# Antibody replacements at the surface of a DUF424 family protein

The antibody Fv in this study covered a mixed surface on a DUF424 family protein from a Candidatus Woesearchaeota archaeon: a charged stretch of strands and loop, a helical patch carrying an arginine and aromatic rings, and further strands with polar and hydrophobic side chains. All structures and binding outcomes here came from computation, not experiment.

Target: MISIKFHENVVACCDNELIGKTFEEEKLFLNISKRFYEGELFDEEKVIKVLSEANNLSLVGEKIIGLALKEGFINEEDVIRVQGVPHAQIYICE

Starting antibody: VH: QVQLVESGGGLVKPGGSLRLSCAASGFTFSEYHMTWIRQAPGQGLEWVSYINIDGKRIYYADSVKGRFTISRDNAKNSLFLQMNSLRVEDTAVYYCARIEDFGAFDVWGQGTTVTVSS VL: DIQMTQSPSSLSASVGDRVTITCRASQSIRLYLNWYQQKPGKAPKLLIYAASILESGVPSRFSGSGSGTDFTLTISSLQPEDFATYYCQQSFNISSLTFGQGTRLEIK

Co-folded model of the target and the binder:
Amino acid sequence: MISIKFHENVVACCDNELIGKTFEEEKLFLNISKRFYEGELFDEEKVIKVLSEANNLSLVGEKIIGLALKEGFINEEDVIRVQGVPHAQIYICE
Amino acid sequence: QVQLVESGGGLVKPGGSLRLSCAASGFTFSEYHMTWIRQAPGQGLEWVSYINIDGKRIYYADSVKGRFTISRDNAKNSLFLQMNSLRVEDTAVYYCARIEDFGAFDVWGQGTTVTVSS
Amino acid sequence: DIQMTQSPSSLSASVGDRVTITCRASQSIRLYLNWYQQKPGKAPKLLIYAASILESGVPSRFSGSGSGTDFTLTISSLQPEDFATYYCQQSFNISSLTFGQGTRLEIK
């Protein structure tokens, strides 16, 4: 299940099991804030619809990043990893 | 209420030492990374040091490396900055701050003043 | 280290004006850009985190935008209490949590 929280300027999507965790590797820091990422739980089909409508995305986790790559919402170069946890921050200007 | 209170500032001669403390209350201190920031009179903000939740990752600004030591005592909800070999340019108000979402400093103390003067 | 450059260094504006302050990073920091307001004699206050998300209790006249290297803080209708110095700060590289040099906003 993917947690999705709708902010005024960004849609935050996260694999639900990662919420509240912090990862550090070298000089990079990934803080998976409840305030930013904890929202309603969506299944894959509904997640795809949300991603297709969003202009600004913050994505964390193997499930959501894998889905976004497969569906073409992000590219491999958009992804950074901290302790193996993938993160992408995307602004889609239309 | 979430609060950070700095103490230990004062007047010290160049080459001297001072130890700053930051007391935390109203939140679970051990769950937050912490930082020190300083501001010289009439100047902008300058990041000084960072410490993660268990004290195993520590970073310093180049200007203080080798002279300052950040530490924390999670049992006492306290953050510290040991300042050695102080210089006139270390004169500033020193703030402690809590690190939260996206590395932002969401809670700050009121500051404690350090003056390094002959 | 990632250098943060703010523009302008100072500006004067009237109550009701739209004010724009910019911040440029020397390399991409994605959305890890935070904005602070500081009034004389007070500790700084977080306004915006993750480039565009308002901190709780911050008036909606404040907004942030940008990603990568170029970021903007906007006050849509300047109020008397908005006299302050504004700082941007990057948190992408936690070994050097650098601030911009600040922008002093004065009325008139």
């Amino acid at each position: 299940m993917i947690s999705i929280k709708f902010h005024e300027n960004v849609v935050a999507c996260c694999d639900n099991e990662l919420i509240g965790k912090t990862f550090e590797e070298e000089k990079l820091f990934l803080n998976i804030s409840k305030r930013f990422y904890e929202g309603e739980l969506f299944d894959e089909e509904k997640v795809i619809k949300v991603l297709s409508e969003a202009n600004n995305l913050s994505l964390v986790g193997e499930k959501i990043i894998g889905l976004a790559l497969k569906e073409g919402f992000i590219n491999e170069e958009d992804v950074i990893r901290v302790q193996g946890v993938p993160h992408a921050q995307i602004y889609i200007c239309e | 209420q979430v609060q950070l209170v700095e103490s230990g500032g004062g007047l010290v001669k160049p080459g001297g030492s001072l130890r700053l403390s930051c007391a935390a209350s109203g939140f679970t201190f051990s769950e937050y990374h912490m930082t020190w920031i300083r501001q010289a009179p009439g100047q902008g903000l300058e990041w000084v040091s960072y410490i993660n939740i268990d004290g195993k990752r520590i970073y310093y600004a180049d200007s203080v490396k080798g002279r300052f030591t950040i530490s924390r005592d999670n049992a006492k909800n306290s953050l510290f900055l040991q300042m050695n070999s102080l210089r006139v340019e270390d004169t500033a108000v020193y703030y402690c701050a809590r690190i939260e979402d996206f590395g932002a400093f969401d809670v700050w103390g009121q500051g404690t003043t350090v003056t390094v003067s002959s | 280290d990632i250098q943060m450059t703010q523009s302008p260094s100072s500006l004067s504006a009237s109550v009701g004006d739209r004010v724009t302050i910019t911040c440029r990073a020397s390399q991409s920091i994605r959305l890890y850009l935070n904005w602070y307001q500081q009034k004389p004699g007070k500790a700084p206050k977080l306004l915006i985190y993750a480039a565009s998300i308002l901190e709780s209790g911050v008036p909606s006249r404040f907004s942030g935008s940008g990603s990568g290297t170029d970021f903007t803080l906007t006050i849509s209708s300047l109020q008397p209490e908005d006299f302050a110095t504004y700082y941007c700060q990057q948190s992408f590289n936690i070994s050097s949590l650098t601030f911009g040099q600040g922008t002093r906003l004065e009325i008139k």

Numbering is sequential along each chain. Antibody residues are marked heavy or light, and all others belong to the target.

1. Heavy F102Y and light I53Y replaced two residues that lay against F36, the isoleucine also touching H7. The pair was predicted to weaken binding. Heavy Y102 left F36 and hydrogen-bonded to S58 and Q89, while light Y53 met V10 and F36. The new polar bonds may not have repaid the lost packing.

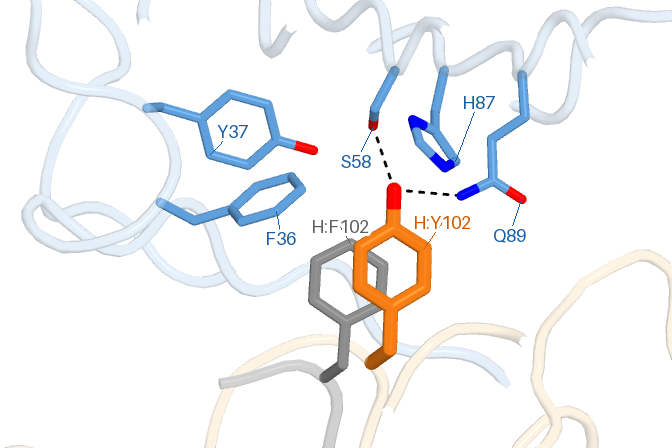
Heavy F102Y near F36, S58 and Q89, with the old side chain gray, the new one orange and target residues blue. Throughout, dashed lines are the polar contacts of just the one model drawn; the description keeps to bonds found in a majority of the models.

2. Heavy Y50F and light S52M changed a tyrosine hydrogen-bonded to E24 and a serine resting on N9. The modelled interface deteriorated. Light M52 reached N9, V10 and Y91, but heavy F50 made no lasting contact. Phenylalanine lacks the hydroxyl that bonded to the carboxylate, a plausible source of the loss.

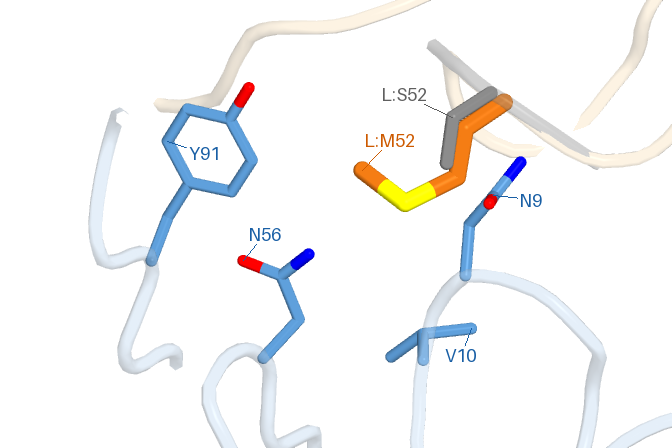
Light S52M beside target N9, V10 and Y91.

3. Heavy R57E and light S52G/E55Q altered the salt-bridge partners of E24 and R35, along with the serine on N9. This design was predicted to bind more weakly. Both bridges disappeared, as did one from heavy D101 to R35, and light G52 only grazed the target. Heavy E57 put a negative charge beside E24, probably adding repulsion.

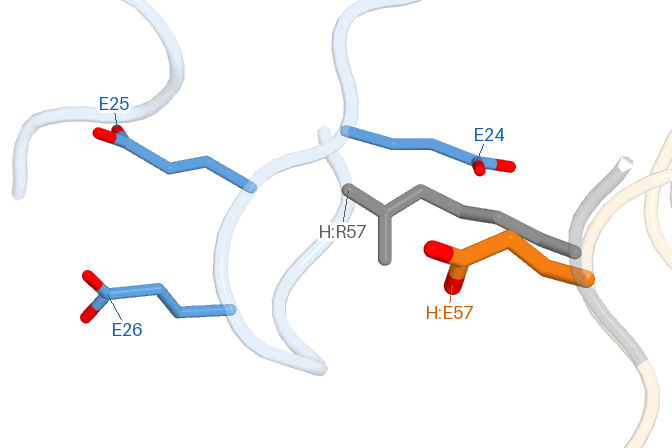
Heavy R57E with target E24, E25 and E26.

4. Heavy Y50N and light L31N/Y32F replaced the tyrosine bonded to E24, a leucine against Q89 and a tyrosine skimming F29, L30 and H87. They were predicted to diminish binding. The light positions kept broadly similar contacts, but heavy N50 held nothing steadily. Asparagine can donate hydrogen bonds, yet was probably too short to reach E24.

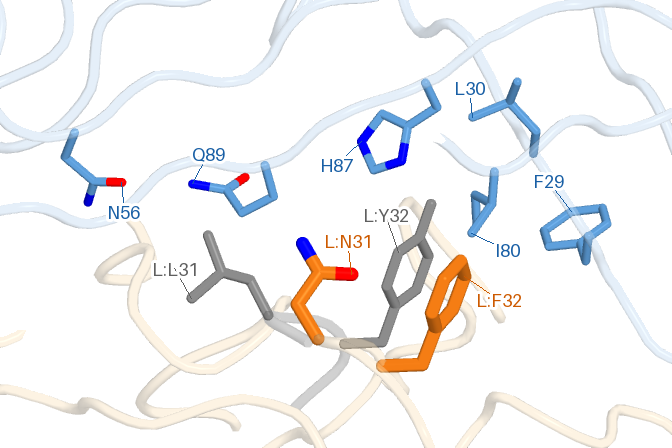
Light L31N/Y32F among target F29, I80, H87 and Q89.

5. Heavy N52R/R57W exchanged an asparagine at the fringe of E24 and the arginine that engaged both E24 and the E26 backbone. Binding was predicted to weaken greatly. The antibody could not be placed reliably, so crowding by two bulky side chains was only a guess at the cause.

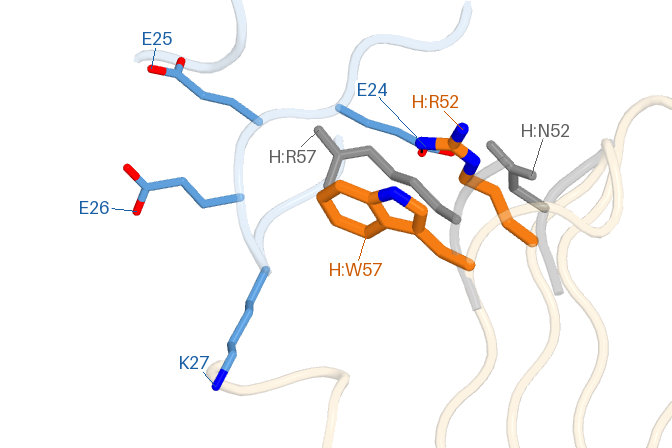
Heavy N52R/R57W near target E24, E25, E26 and K27.

6. Heavy F102D and light Y49V replaced aromatic rings lying against F36 and R35, respectively. The pair was predicted to be very harmful. No dependable arrangement emerged, but both replacements removed broad packing surfaces, and aspartate would likely be costly to bury beside F36.

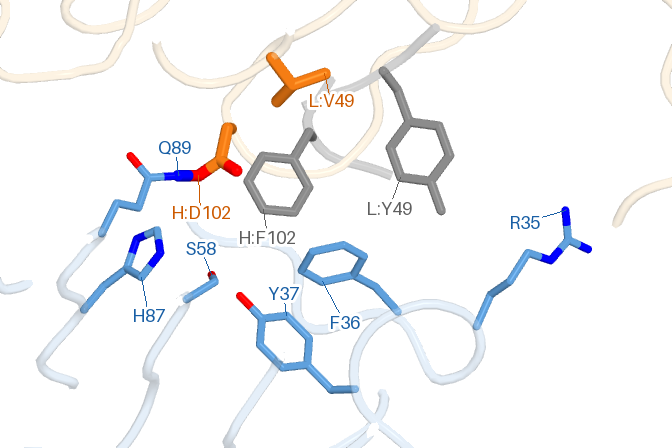
Heavy F102D and light Y49V around target R35, F36 and Y37.

7. Heavy N52R/E100Q changed residues that brushed E24 and N31/R35, while light I94W changed one that touched K27 and F29 and shared a backbone hydrogen bond with K27. The design was predicted to bind far more weakly. Its contacts were uncertain. Tryptophan may have been too large, although heavy N52R, shared with design 5, was also suspect.

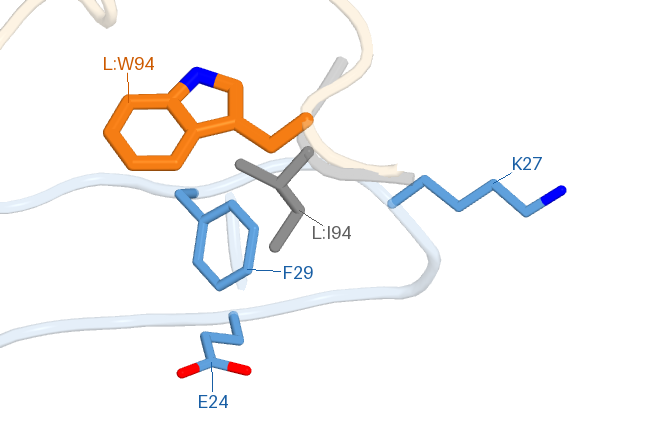
Light I94W beside target E24, K27 and F29.

8. Heavy H33Y/F102W and light E55T replaced a histidine contacting E24 and F29, the ring on F36 and a glutamate paired with R35. Together they were predicted to weaken binding. With no trustworthy placement, the cause stayed open, though threonine could not have kept the salt bridge.

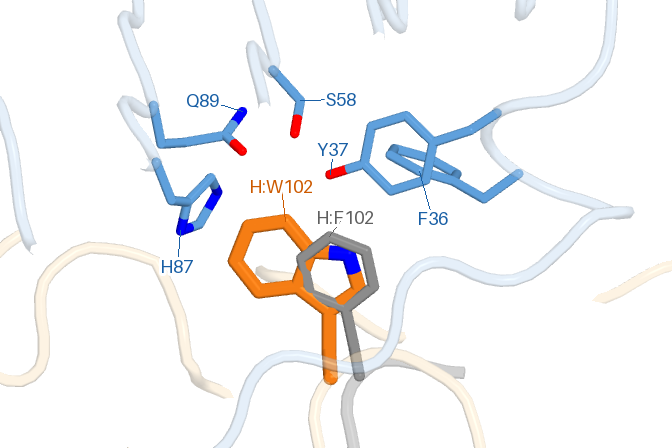
Heavy F102W with target F36, Y37 and S58.

9. Heavy H33Q/Y59V and light S95R changed that same histidine, a tyrosine bonded to the E26 backbone and a serine against K27. They were predicted to diminish binding sharply. The geometry was unresolved, but valine lacks the tyrosine hydroxyl, and arginine might have repelled K27.

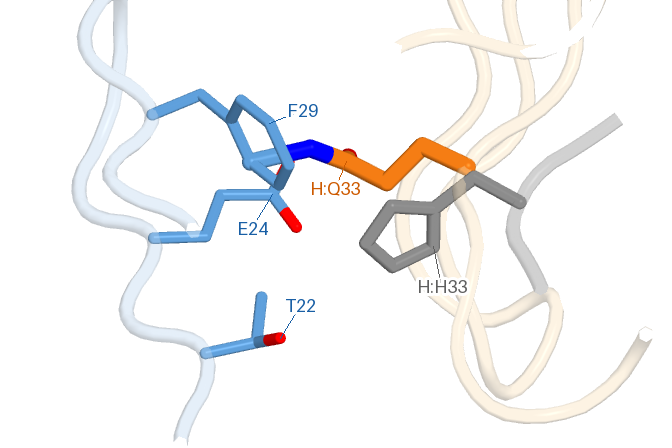
Heavy H33Q near target T22, E24 and F29.

10. Light R30N/N93H replaced an arginine contacting I80 and the D78 backbone, and an asparagine against K27. The modelled interface improved, and this replaced the starting antibody as the best design so far. Light N30 made little contact, light H93 stayed on K27, light Y32 gained F29 and a hydrogen bond to the N31 backbone, and heavy F102 reached Y37. The benefit may have come from these neighbours settling differently.

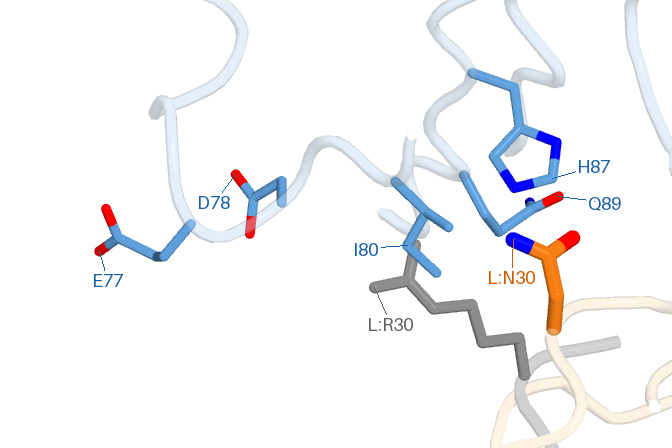
Light R30N among target D78, I80, H87 and Q89.

11. Built on design 10, heavy H33N and light L31N/H93N put asparagine at positions touching F29, Q89 and K27, respectively. The combination was predicted to be harmful. Light N31 still met Q89, but heavy N33 and light N93 scarcely reached their partners, suggesting that the histidine rings had supplied useful packing.

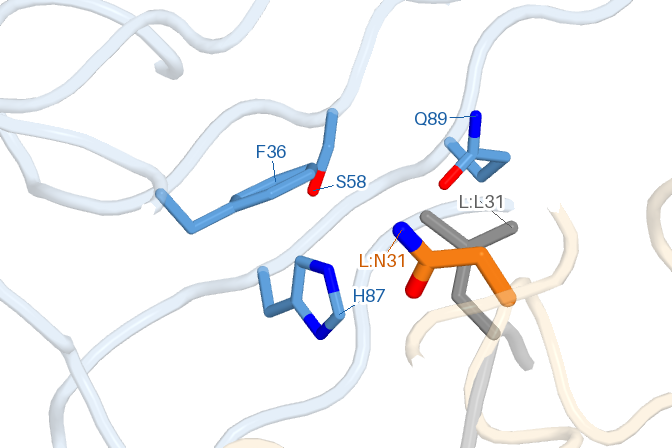
Light L31N beside target H87 and Q89.

12. Light L31F/Y32W/I53N changed the leucine on Q89, the tyrosine engaging F29 and N31, and the isoleucine on H7 and F36. This design was predicted to bind more weakly than design 10. The antibody shifted, both new rings met H87, and light N53 rested on V10 instead. Added bulk and lost hydrophobic contact could each have contributed.

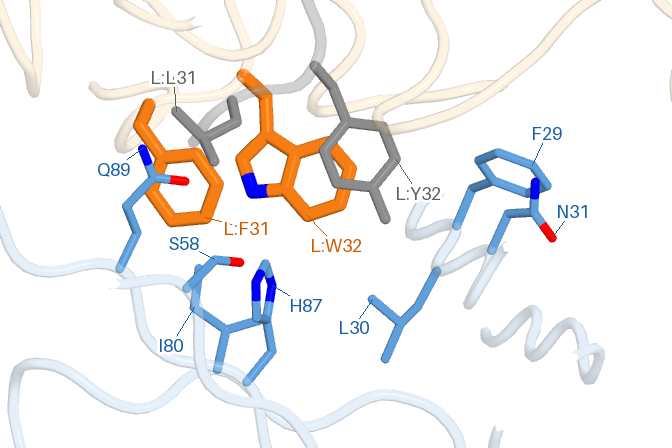
Light L31F/Y32W with target F29, N31, H87 and Q89.

13. Heavy E100Q/F102W and light N30R changed a glutamate brushing N31 and R35, the phenylalanine on F36 and Y37, and an asparagine grazing H87 and Q89. They were predicted to boost binding, giving a new best design so far. Heavy Q100 lay against R35, heavy W102 met F36 and S58, light R30 recovered D78 and I80, and heavy N52 bonded to E24. The larger ring may have filled its site better. Both heavy replacements had appeared in designs predicted to bind more weakly, so accompanying changes apparently mattered.

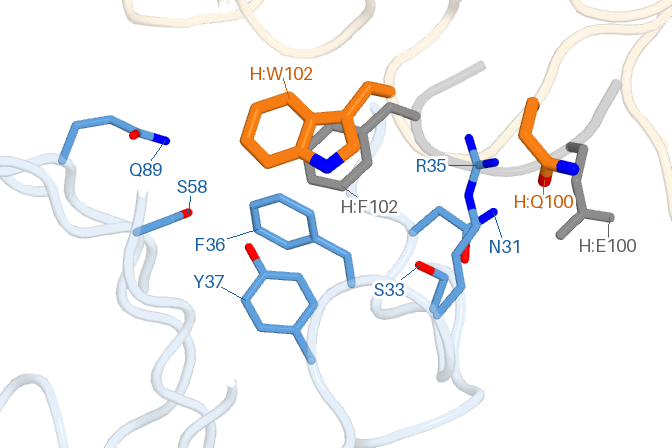
Heavy E100Q/F102W near target R35, F36 and S58.

14. Starting from design 13, heavy W102F and light L31I replaced the tryptophan on F36 and S58 and the leucine on Q89. The modelled interface deteriorated severely. Heavy F102 kept F36 but not S58, light I31 kept Q89, and heavy R98 approached the like-charged R35. Although two salt bridges formed elsewhere, heavy D101 lost packing. This suggested that tryptophan helped seat the loop, but the branching of isoleucine could also have mattered.

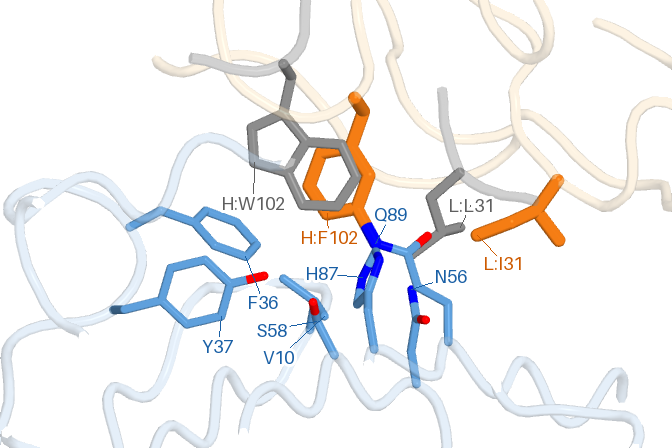
Heavy W102F and light L31I around target F36, S58 and Q89.

15. Heavy Y50H/G103N replaced the tyrosine bonded to E24 and a glycine just touching F29. The pair was predicted to weaken binding relative to design 13. Heavy H50 had no stable partner, and heavy N103 still only brushed F29. A third replacement of this tyrosine had lost the E24 bond, pointing to a need for both its reach and its hydroxyl.

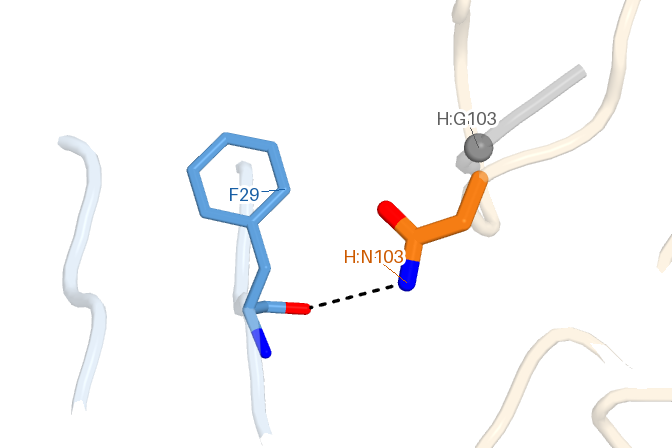
Heavy G103N beside target F29.

16. Heavy D101R/G103A changed that glycine and an aspartate that touched N31, hydrogen-bonded to S33 and paired with R35. The design was predicted to bind much more weakly than design 13. No reliable complex emerged, but reversing the charge beside R35 probably turned attraction into repulsion.

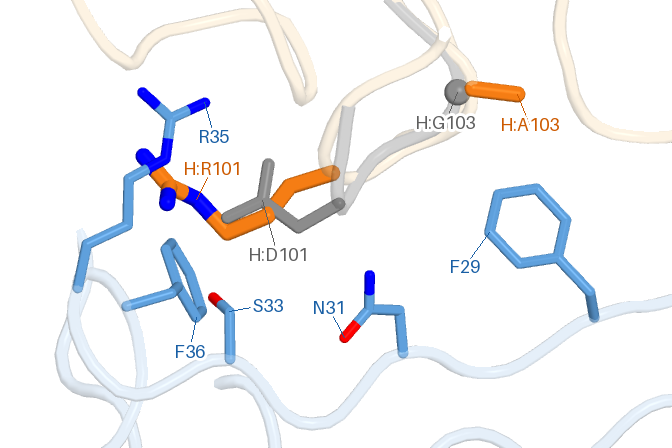
Heavy D101R/G103A laid onto the earlier design's pose, with target F29, N31, S33 and R35.

Design 13 was the best overall and was predicted to bind far more tightly than the start. It carried heavy E100Q/F102W and light N93H, with light position 30 returned to arginine.

Final antibody: VH: QVQLVESGGGLVKPGGSLRLSCAASGFTFSEYHMTWIRQAPGQGLEWVSYINIDGKRIYYADSVKGRFTISRDNAKNSLFLQMNSLRVEDTAVYYCARIQDWGAFDVWGQGTTVTVSS VL: DIQMTQSPSSLSASVGDRVTITCRASQSIRLYLNWYQQKPGKAPKLLIYAASILESGVPSRFSGSGSGTDFTLTISSLQPEDFATYYCQQSFHISSLTFGQGTRLEIK

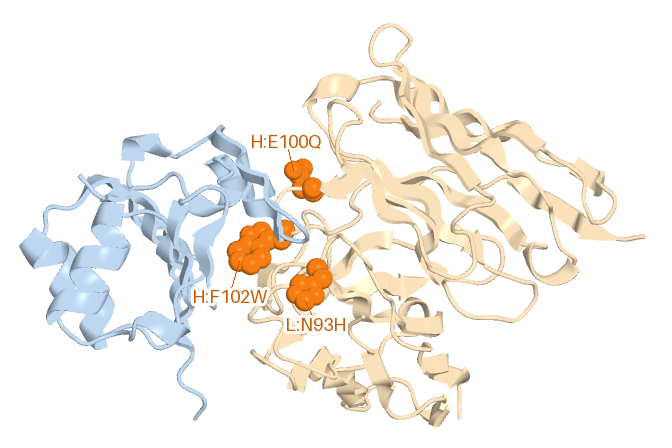
The final complex, with the target pale blue, the antibody pale orange and side chains differing from the start as orange spheres.

Because replacements always came in groups, the preferences of single positions remained inferences. Around F36, the predictions favored a large aromatic at heavy 102, with tryptophan in the best design, and hydrophobic isoleucine at light 53. Around R35, they favored acids at heavy 101 and light 55, with heavy Q100 and light Y49 packed alongside. E24 was best served by hydrogen-bond donors at heavy Y50 and heavy N52, with heavy R57 nearby and heavy Y59 bonded to the E26 backbone.

Across K27 and F29, the predictions favored histidines at heavy 33 and light 93 and isoleucine at light 94, while light R30, light L31 and light Y32 covered D78, I80, Q89 and H87. They argued against placing like charges beside E24 or R35, shortening heavy Y50, stripping aromatic rings from the helical patch, and adding bulk at heavy 52 or light 94.